# A helical minibinder against a bacterial TNase-like domain

An arginine projecting from a target helix, met by acidic side chains of the binder, marked this site on a bacterial TNase-like domain-containing protein. The 69-residue minibinder lay across that charged helix and the neighbouring strands. All structures and binding outcomes here were computed, with no experimental measurements behind them.

Target sequence: MVVAALLPLGASAATGSVTGKVIHIVDGDTFDVLDDAHVTHRIRVSCMDTPEKGQAFYRRAKDSLADLISGQMVMVEYYKDDRYRRHIGEVNGLDLCLKMIESGMAWHNRPYERELKPGRADELAAAEISAKANRAGLWADPDPLAPWLLRRQQREGKHQSRP

Starting binder sequence: QPSVPLSPEEIERLQRELEALKRQRQEARERRDEAEKYADSGPNAAIEDELDEIQSQITHVLILLVMSQ

Co-folded model of the target and the binder:
Amino acid sequence: MVVAALLPLGASAATGSVTGKVIHIVDGDTFDVLDDAHVTHRIRVSCMDTPEKGQAFYRRAKDSLADLISGQMVMVEYYKDDRYRRHIGEVNGLDLCLKMIESGMAWHNRPYERELKPGRADELAAAEISAKANRAGLWADPDPLAPWLLRRQQREGKHQSRP
Amino acid sequence: QPSVPLSPEEIERLQRELEALKRQRQEARERRDEAEKYADSGPNAAIEDELDEIQSQITHVLILLVMSQ
């Protein structure tokens, strides 16, 4: 059972769910689900981070997610929406994070999971270590720029040489 | 958006079209992967545009299949 440790005993970790068909892959960690009321929901997978547009492996990570989930009926459990109107969550019954991280198509998104379930975080960390050791996917580069570091560099500006 | 059920024949046609689009996508991915072996200046824009168009067509077919219910 995946339960957010910050919730009271007996409360659900998820704040909502959506069931529908995966009709569009936005990028390697984001996809769209069309439900039976014909409403489209954008899902951001919580436990992984994939290359940004313009980074190496951006398209390959997107292809990998498509191969795993495109066209399938899924149930997504989510615990919040972000400022971009995306449901932040995971697909019930299909561990996208483990599969994508094992194949070297995603990083473990550690900042959001360090405090929750050590067994889950440990599992994803081990998958990342294994992918690095096998030089799987993005780990063929010995020092790939992580997307959160790229986003940080972009916030701090492009011209950093000011001794 | 009209909610008109598709005939079984039209559903089957859409399913065949989806499989053909997936095959086209796989073939384009293989051409992209081959082009990237020669790591010249980044992604081939023409192949990326082709993949984007195929993905758009796949999405359209999937929407029609969902809305046919």

Each variant was made from, and compared with, the running best, initially the starting design.

## The target's charged helix

The first variant changed binder glutamate 36, which formed a salt bridge from helix 1 to target Arg60, to asparagine. With this substitution, predicted affinity fell. No reliable pose emerged, but a shorter, neutral side chain presumably forfeited the charge pairing.

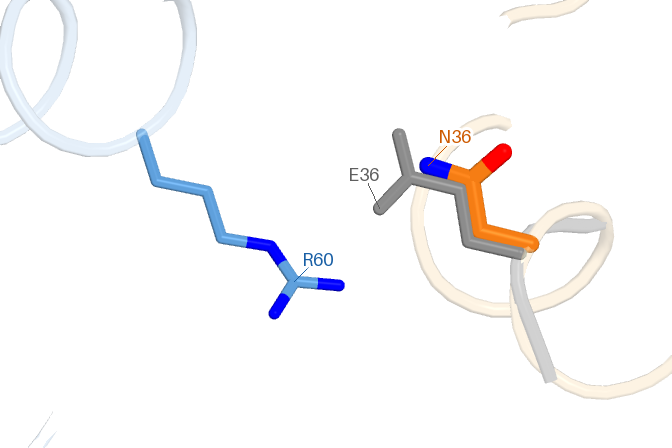
Glutamate 36 (gray) to asparagine (orange), overlaid on the earlier pose, with target Arg60 (blue). Throughout, dashed lines are the polar contacts of just the one model drawn; a bond that most other predictions lack is treated as absent in the text.

In binder helix 2, glutamate 48, which paired with target Arg59 and made a backbone hydrogen bond to it, was changed to glycine. Predicted affinity was compromised. The binder's placement became uncertain; glycine removes the carboxylate and may also have loosened the helix.

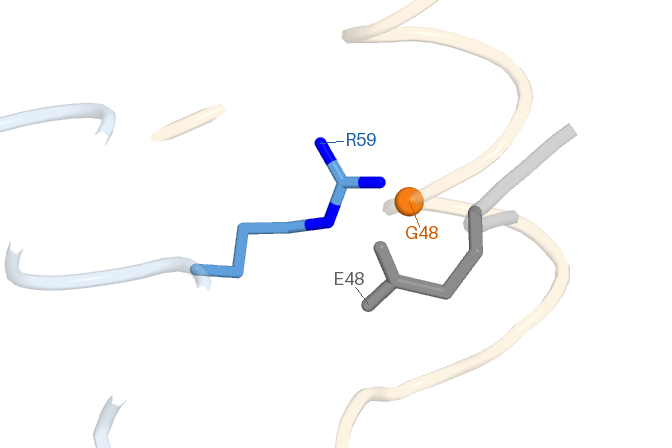
Glutamate 48 to glycine, with target Arg59.

Binder arginine 32 was changed to tyrosine. It had bridged to target Asp63 and rested against Arg59, close to the like charges of both Arg59 and Arg60. The substitution rendered the modelled binder less sticky. No dependable pose was found, but the salt bridge may have been worth more than any relief from repulsion.

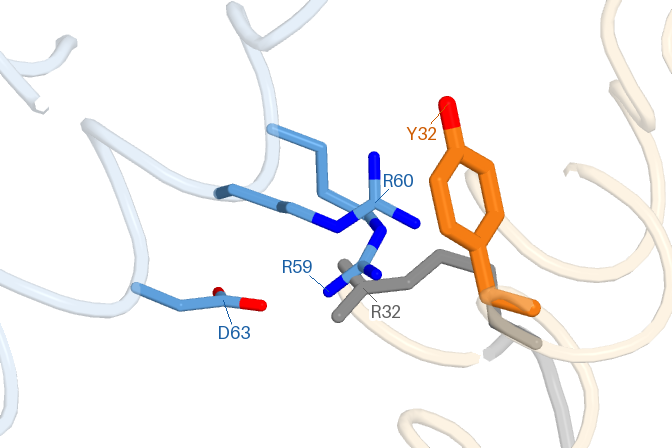
Arginine 32 to tyrosine, with target Arg59, Arg60 and Asp63.

The next variant combined arginine 29 to asparagine with glutamate 36 to aspartate. Binder Arg29 had paired with target Asp63 and Asp67, and Glu36 with target Arg60. Together they yielded a looser predicted binder. Its pose was unresolved, and either the lost charge or the shortened reach could have been responsible.

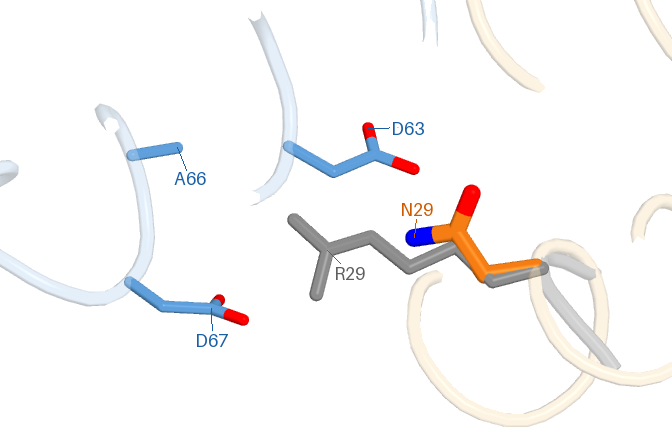
Arginine 29 to asparagine, overlaid on the earlier pose, with target Asp63, Ala66 and Asp67.

## The strand surface and the arginine pair

Binder isoleucine 63, nestled against Ile23 and Leu34 on the target's strands, was changed to asparagine. This reduced computed binding. The binder could not be placed with confidence, plausibly because a polar amide suited that hydrophobic patch poorly.

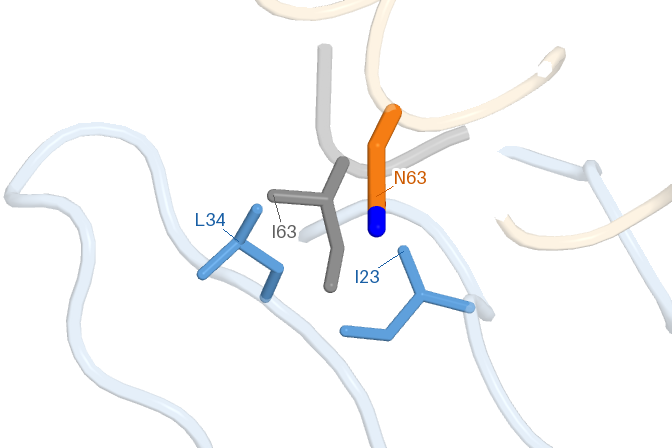
Isoleucine 63 to asparagine, with target Ile23 and Leu34.

Glutamate 36 to glutamine was tested with aspartate 52 to tryptophan; these binder acids had paired with target Arg60 and Arg59, respectively. When the binder carried both, its expected affinity fell. No clear pose remained. Lost charge at either position, or tryptophan's bulk, might have contributed.

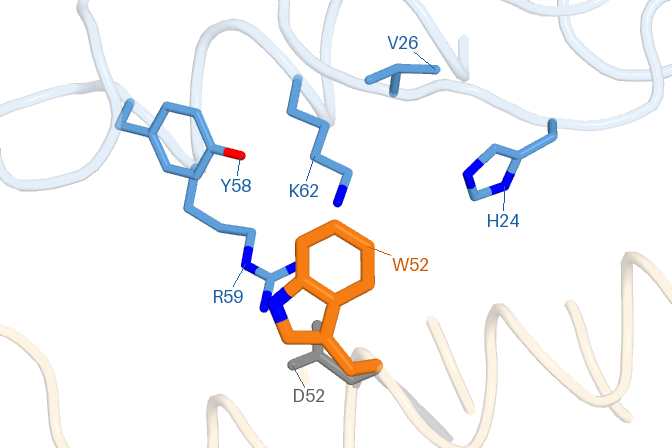
Aspartate 52 to tryptophan, overlaid on the earlier pose, with target His24, Tyr58, Arg59 and Lys62.

Binder glutamate 48, the partner of target Arg59, was next changed to aspartate. Predicted affinity improved, and this variant became the running best. Asp48 kept the salt bridge and lay against Arg59, without the backbone hydrogen bond. The shorter acid probably fitted more snugly while supplying the charge that glycine lacked.

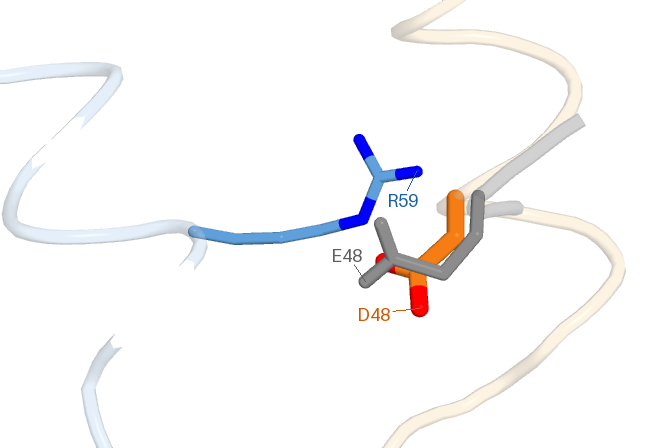
Glutamate 48 to aspartate, with target Arg59.

## The rim and the middle of the interface

In binder helix 1, lysine 22 to glutamate accompanied arginine 25 to isoleucine. Lys22 had no persistent target contact, and Arg25 only grazed target Ala66 and Asp67. The pair yielded a tighter predicted binder and was carried forward. Neither new residue steadily touched the target, so contacts did not explain the gain.

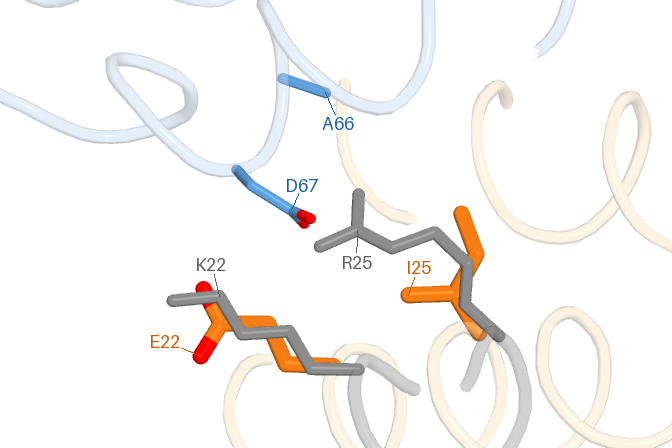
Lysine 22 to glutamate and arginine 25 to isoleucine, with target Ala66 and Asp67.

Binder isoleucine 63, on target Ile23 and Leu34, was changed to valine. This did not appreciably alter computed binding, and isoleucine stayed. Valine reached the same residues, suggesting that hydrophobic character mattered more here than exact size.

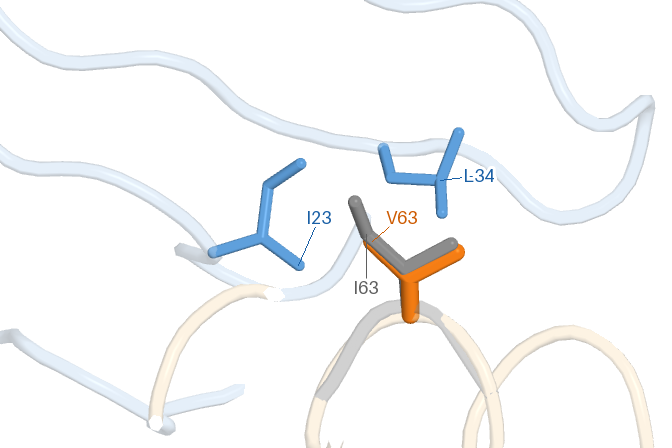
Isoleucine 63 to valine, with target Ile23 and Leu34.

Binder glutamine 55, which merely brushed target Ser70, was changed to tyrosine. With it, predicted affinity rose, giving a new running best. Tyr55 lay against target Lys62 and Ala66 and hydrogen-bonded to Asp63. Its ring likely covered surface that glutamine had left open, while still offering a polar group.

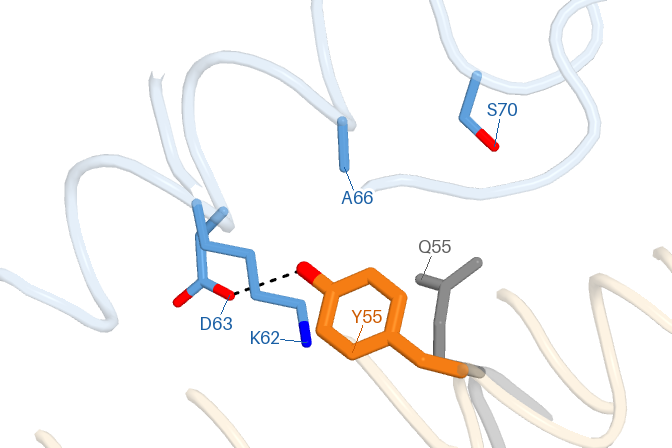
Glutamine 55 to tyrosine, with target Lys62, Asp63, Ala66 and Ser70.

Binder isoleucine 25, which had no lasting target contact, was returned to arginine. Modelled affinity improved, and the reversion was kept. Arg25 again only skimmed target Ala66 and Asp67, perhaps drawn by the latter's charge. This hinted that Glu22 had supplied the earlier paired gain, although it was never tested alone.

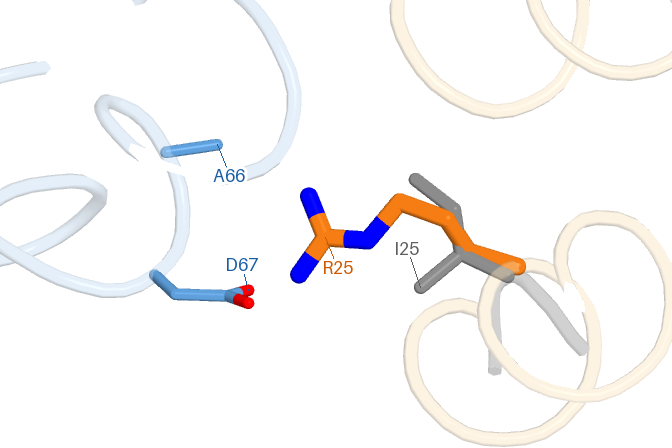
Isoleucine 25 to arginine, with target Ala66 and Asp67.

## The basic patch and the hydrophobic end

Binder aspartate 48, in contact and salt-bridged with target Arg59, was changed to arginine. This rendered the binder far less sticky in the prediction. Arg48 still touched Arg59, and repulsion between them was the likely cause. Elsewhere, binder Thr59 lost its hydrogen bond to target His24, while binder Arg25 gained a bridge to target Asp67.

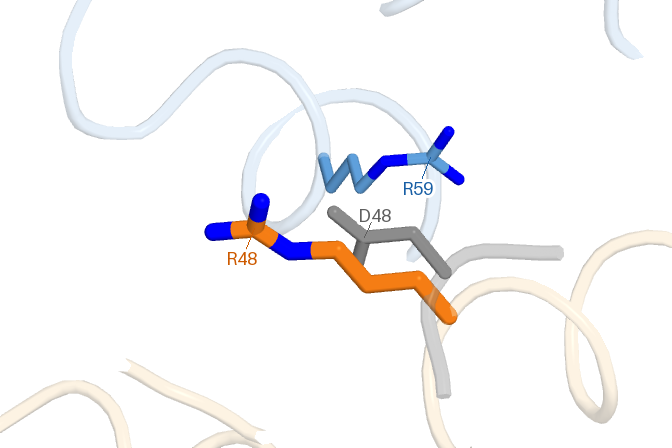
Aspartate 48 to arginine, with target Arg59.

Isoleucine 58 to methionine came with valine 66 to isoleucine. Binder Ile58 had lightly touched target Ser70, and Val66 had sat against target Lys21 and Leu34. The pair yielded a much looser predicted binder. Both positions kept their contacts, but binder Ile63 left target Leu34 and binder Arg29 lost its bridge to target Asp63. Binder Arg25 engaged target Asp67 and the Asp63 backbone, while binder Glu22 approached the like-charged Asp67. The altered shapes may have shifted the binder, though neither substitution was isolated.

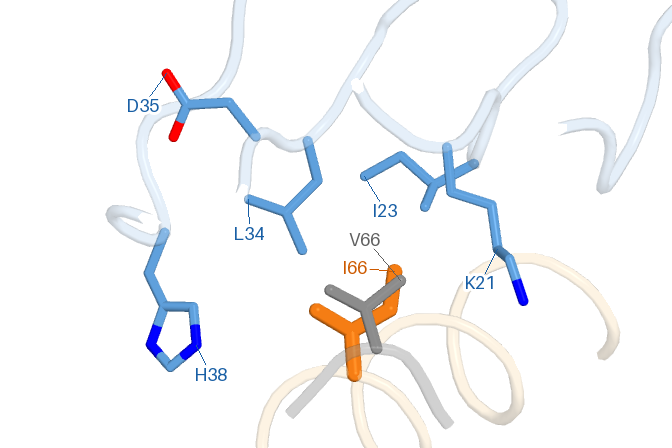
Valine 66 to isoleucine, with target Lys21, Ile23, Leu34 and His38.

Binder aspartate 52, paired with target Arg59, was changed to glutamate. This reduced predicted binding. Glu52 bridged to target Lys62 instead, suggesting that the extra length carried its charge to a less useful partner.

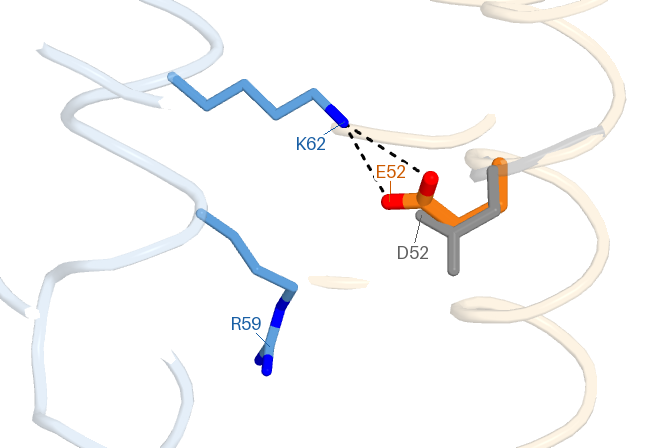
Aspartate 52 to glutamate, with target Arg59 and Lys62.

Binder aspartate 33, salt-bridged to target Arg60, was changed to glycine. Expected affinity held about steady, and the running best stood. Gly33 made no stable contact. Binder Arg32 moved against target Arg59, losing both its bridge to Asp63 and its proximity to Arg60. Binder Arg25 gained a salt bridge and Gln26 a hydrogen bond to target Asp67, which may have offset the losses.

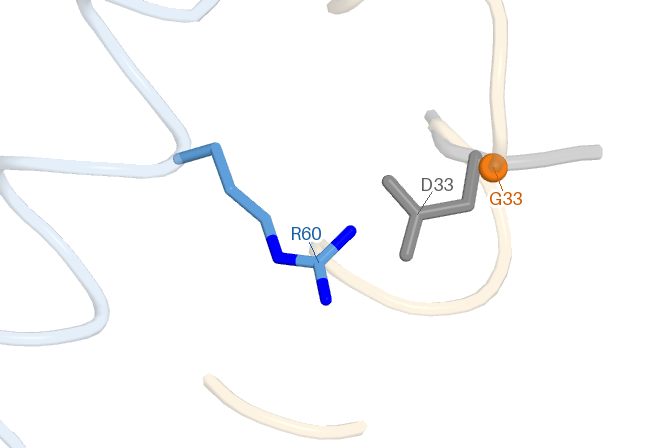
Aspartate 33 to glycine, with target Arg60.

Leucine 62 to isoleucine was combined with methionine 67 to asparagine. Binder Leu62 had rested on target Ile23 and Gly71, and Met67 on target His38. Predicted affinity was severely compromised. No trustworthy pose resulted; altered branching, lost hydrophobic surface or both could have disrupted this end of the interface.

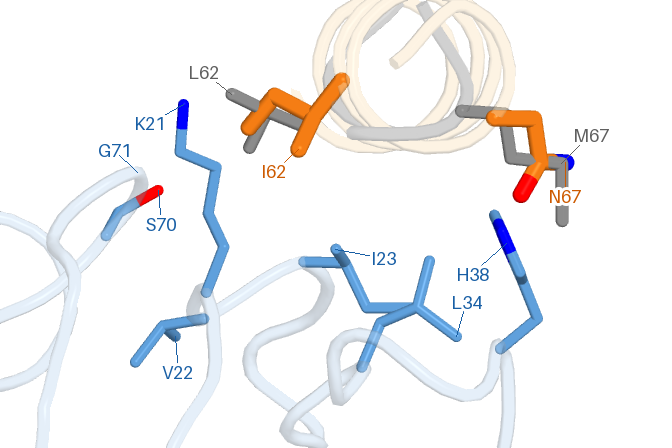
Leucine 62 to isoleucine and methionine 67 to asparagine, with target Ile23, Leu34, His38 and Gly71.

## The whole interface

The overall best design carried lysine 22 to glutamate, glutamate 48 to aspartate and glutamine 55 to tyrosine. It was predicted to bind far better than the starting design, with a confidently modelled interface.

Final binder sequence: QPSVPLSPEEIERLQRELEALERQRQEARERRDEAEKYADSGPNAAIDDELDEIYSQITHVLILLVMSQ

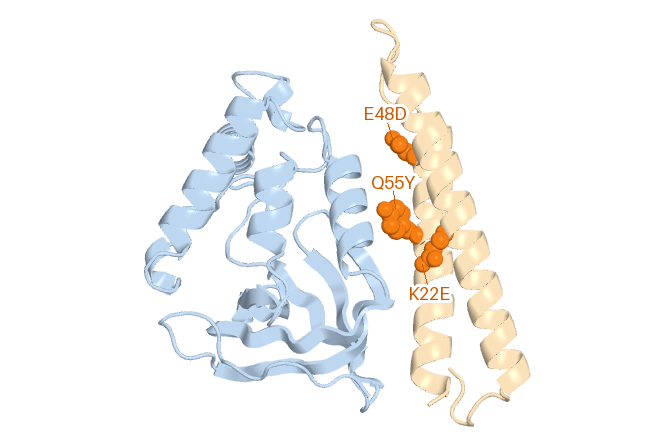
The final complex, with the target pale blue, the binder pale orange and the side chains that differ from the start as orange spheres.

Along the target's helix, the predictions favored complementary charges of suitable length. Target Arg59 was best served by aspartates at binder positions 48 and 52, and target Arg60 by binder Glu36, whereas Asp33 appeared dispensable. Binder Arg29 and Arg32 faced the acidic patch of target Asp63 and Asp67. At the binder's rim, arginine was preferred at 25 and, less certainly, glutamate at 22.

In the middle, the predictions favored tyrosine at binder position 55. Over the strands, binder Thr59 hydrogen-bonded to target His24 and the Ile23 backbone, while hydrophobic Leu62, Ile63, Val66 and Met67 supplied the packing, with valine tolerated at 63. The predictions argued against glycine or arginine at 48, a longer acid at 52, tyrosine at 32, asparagine at 36 or 63, and the paired substitutions tried at the hydrophobic end.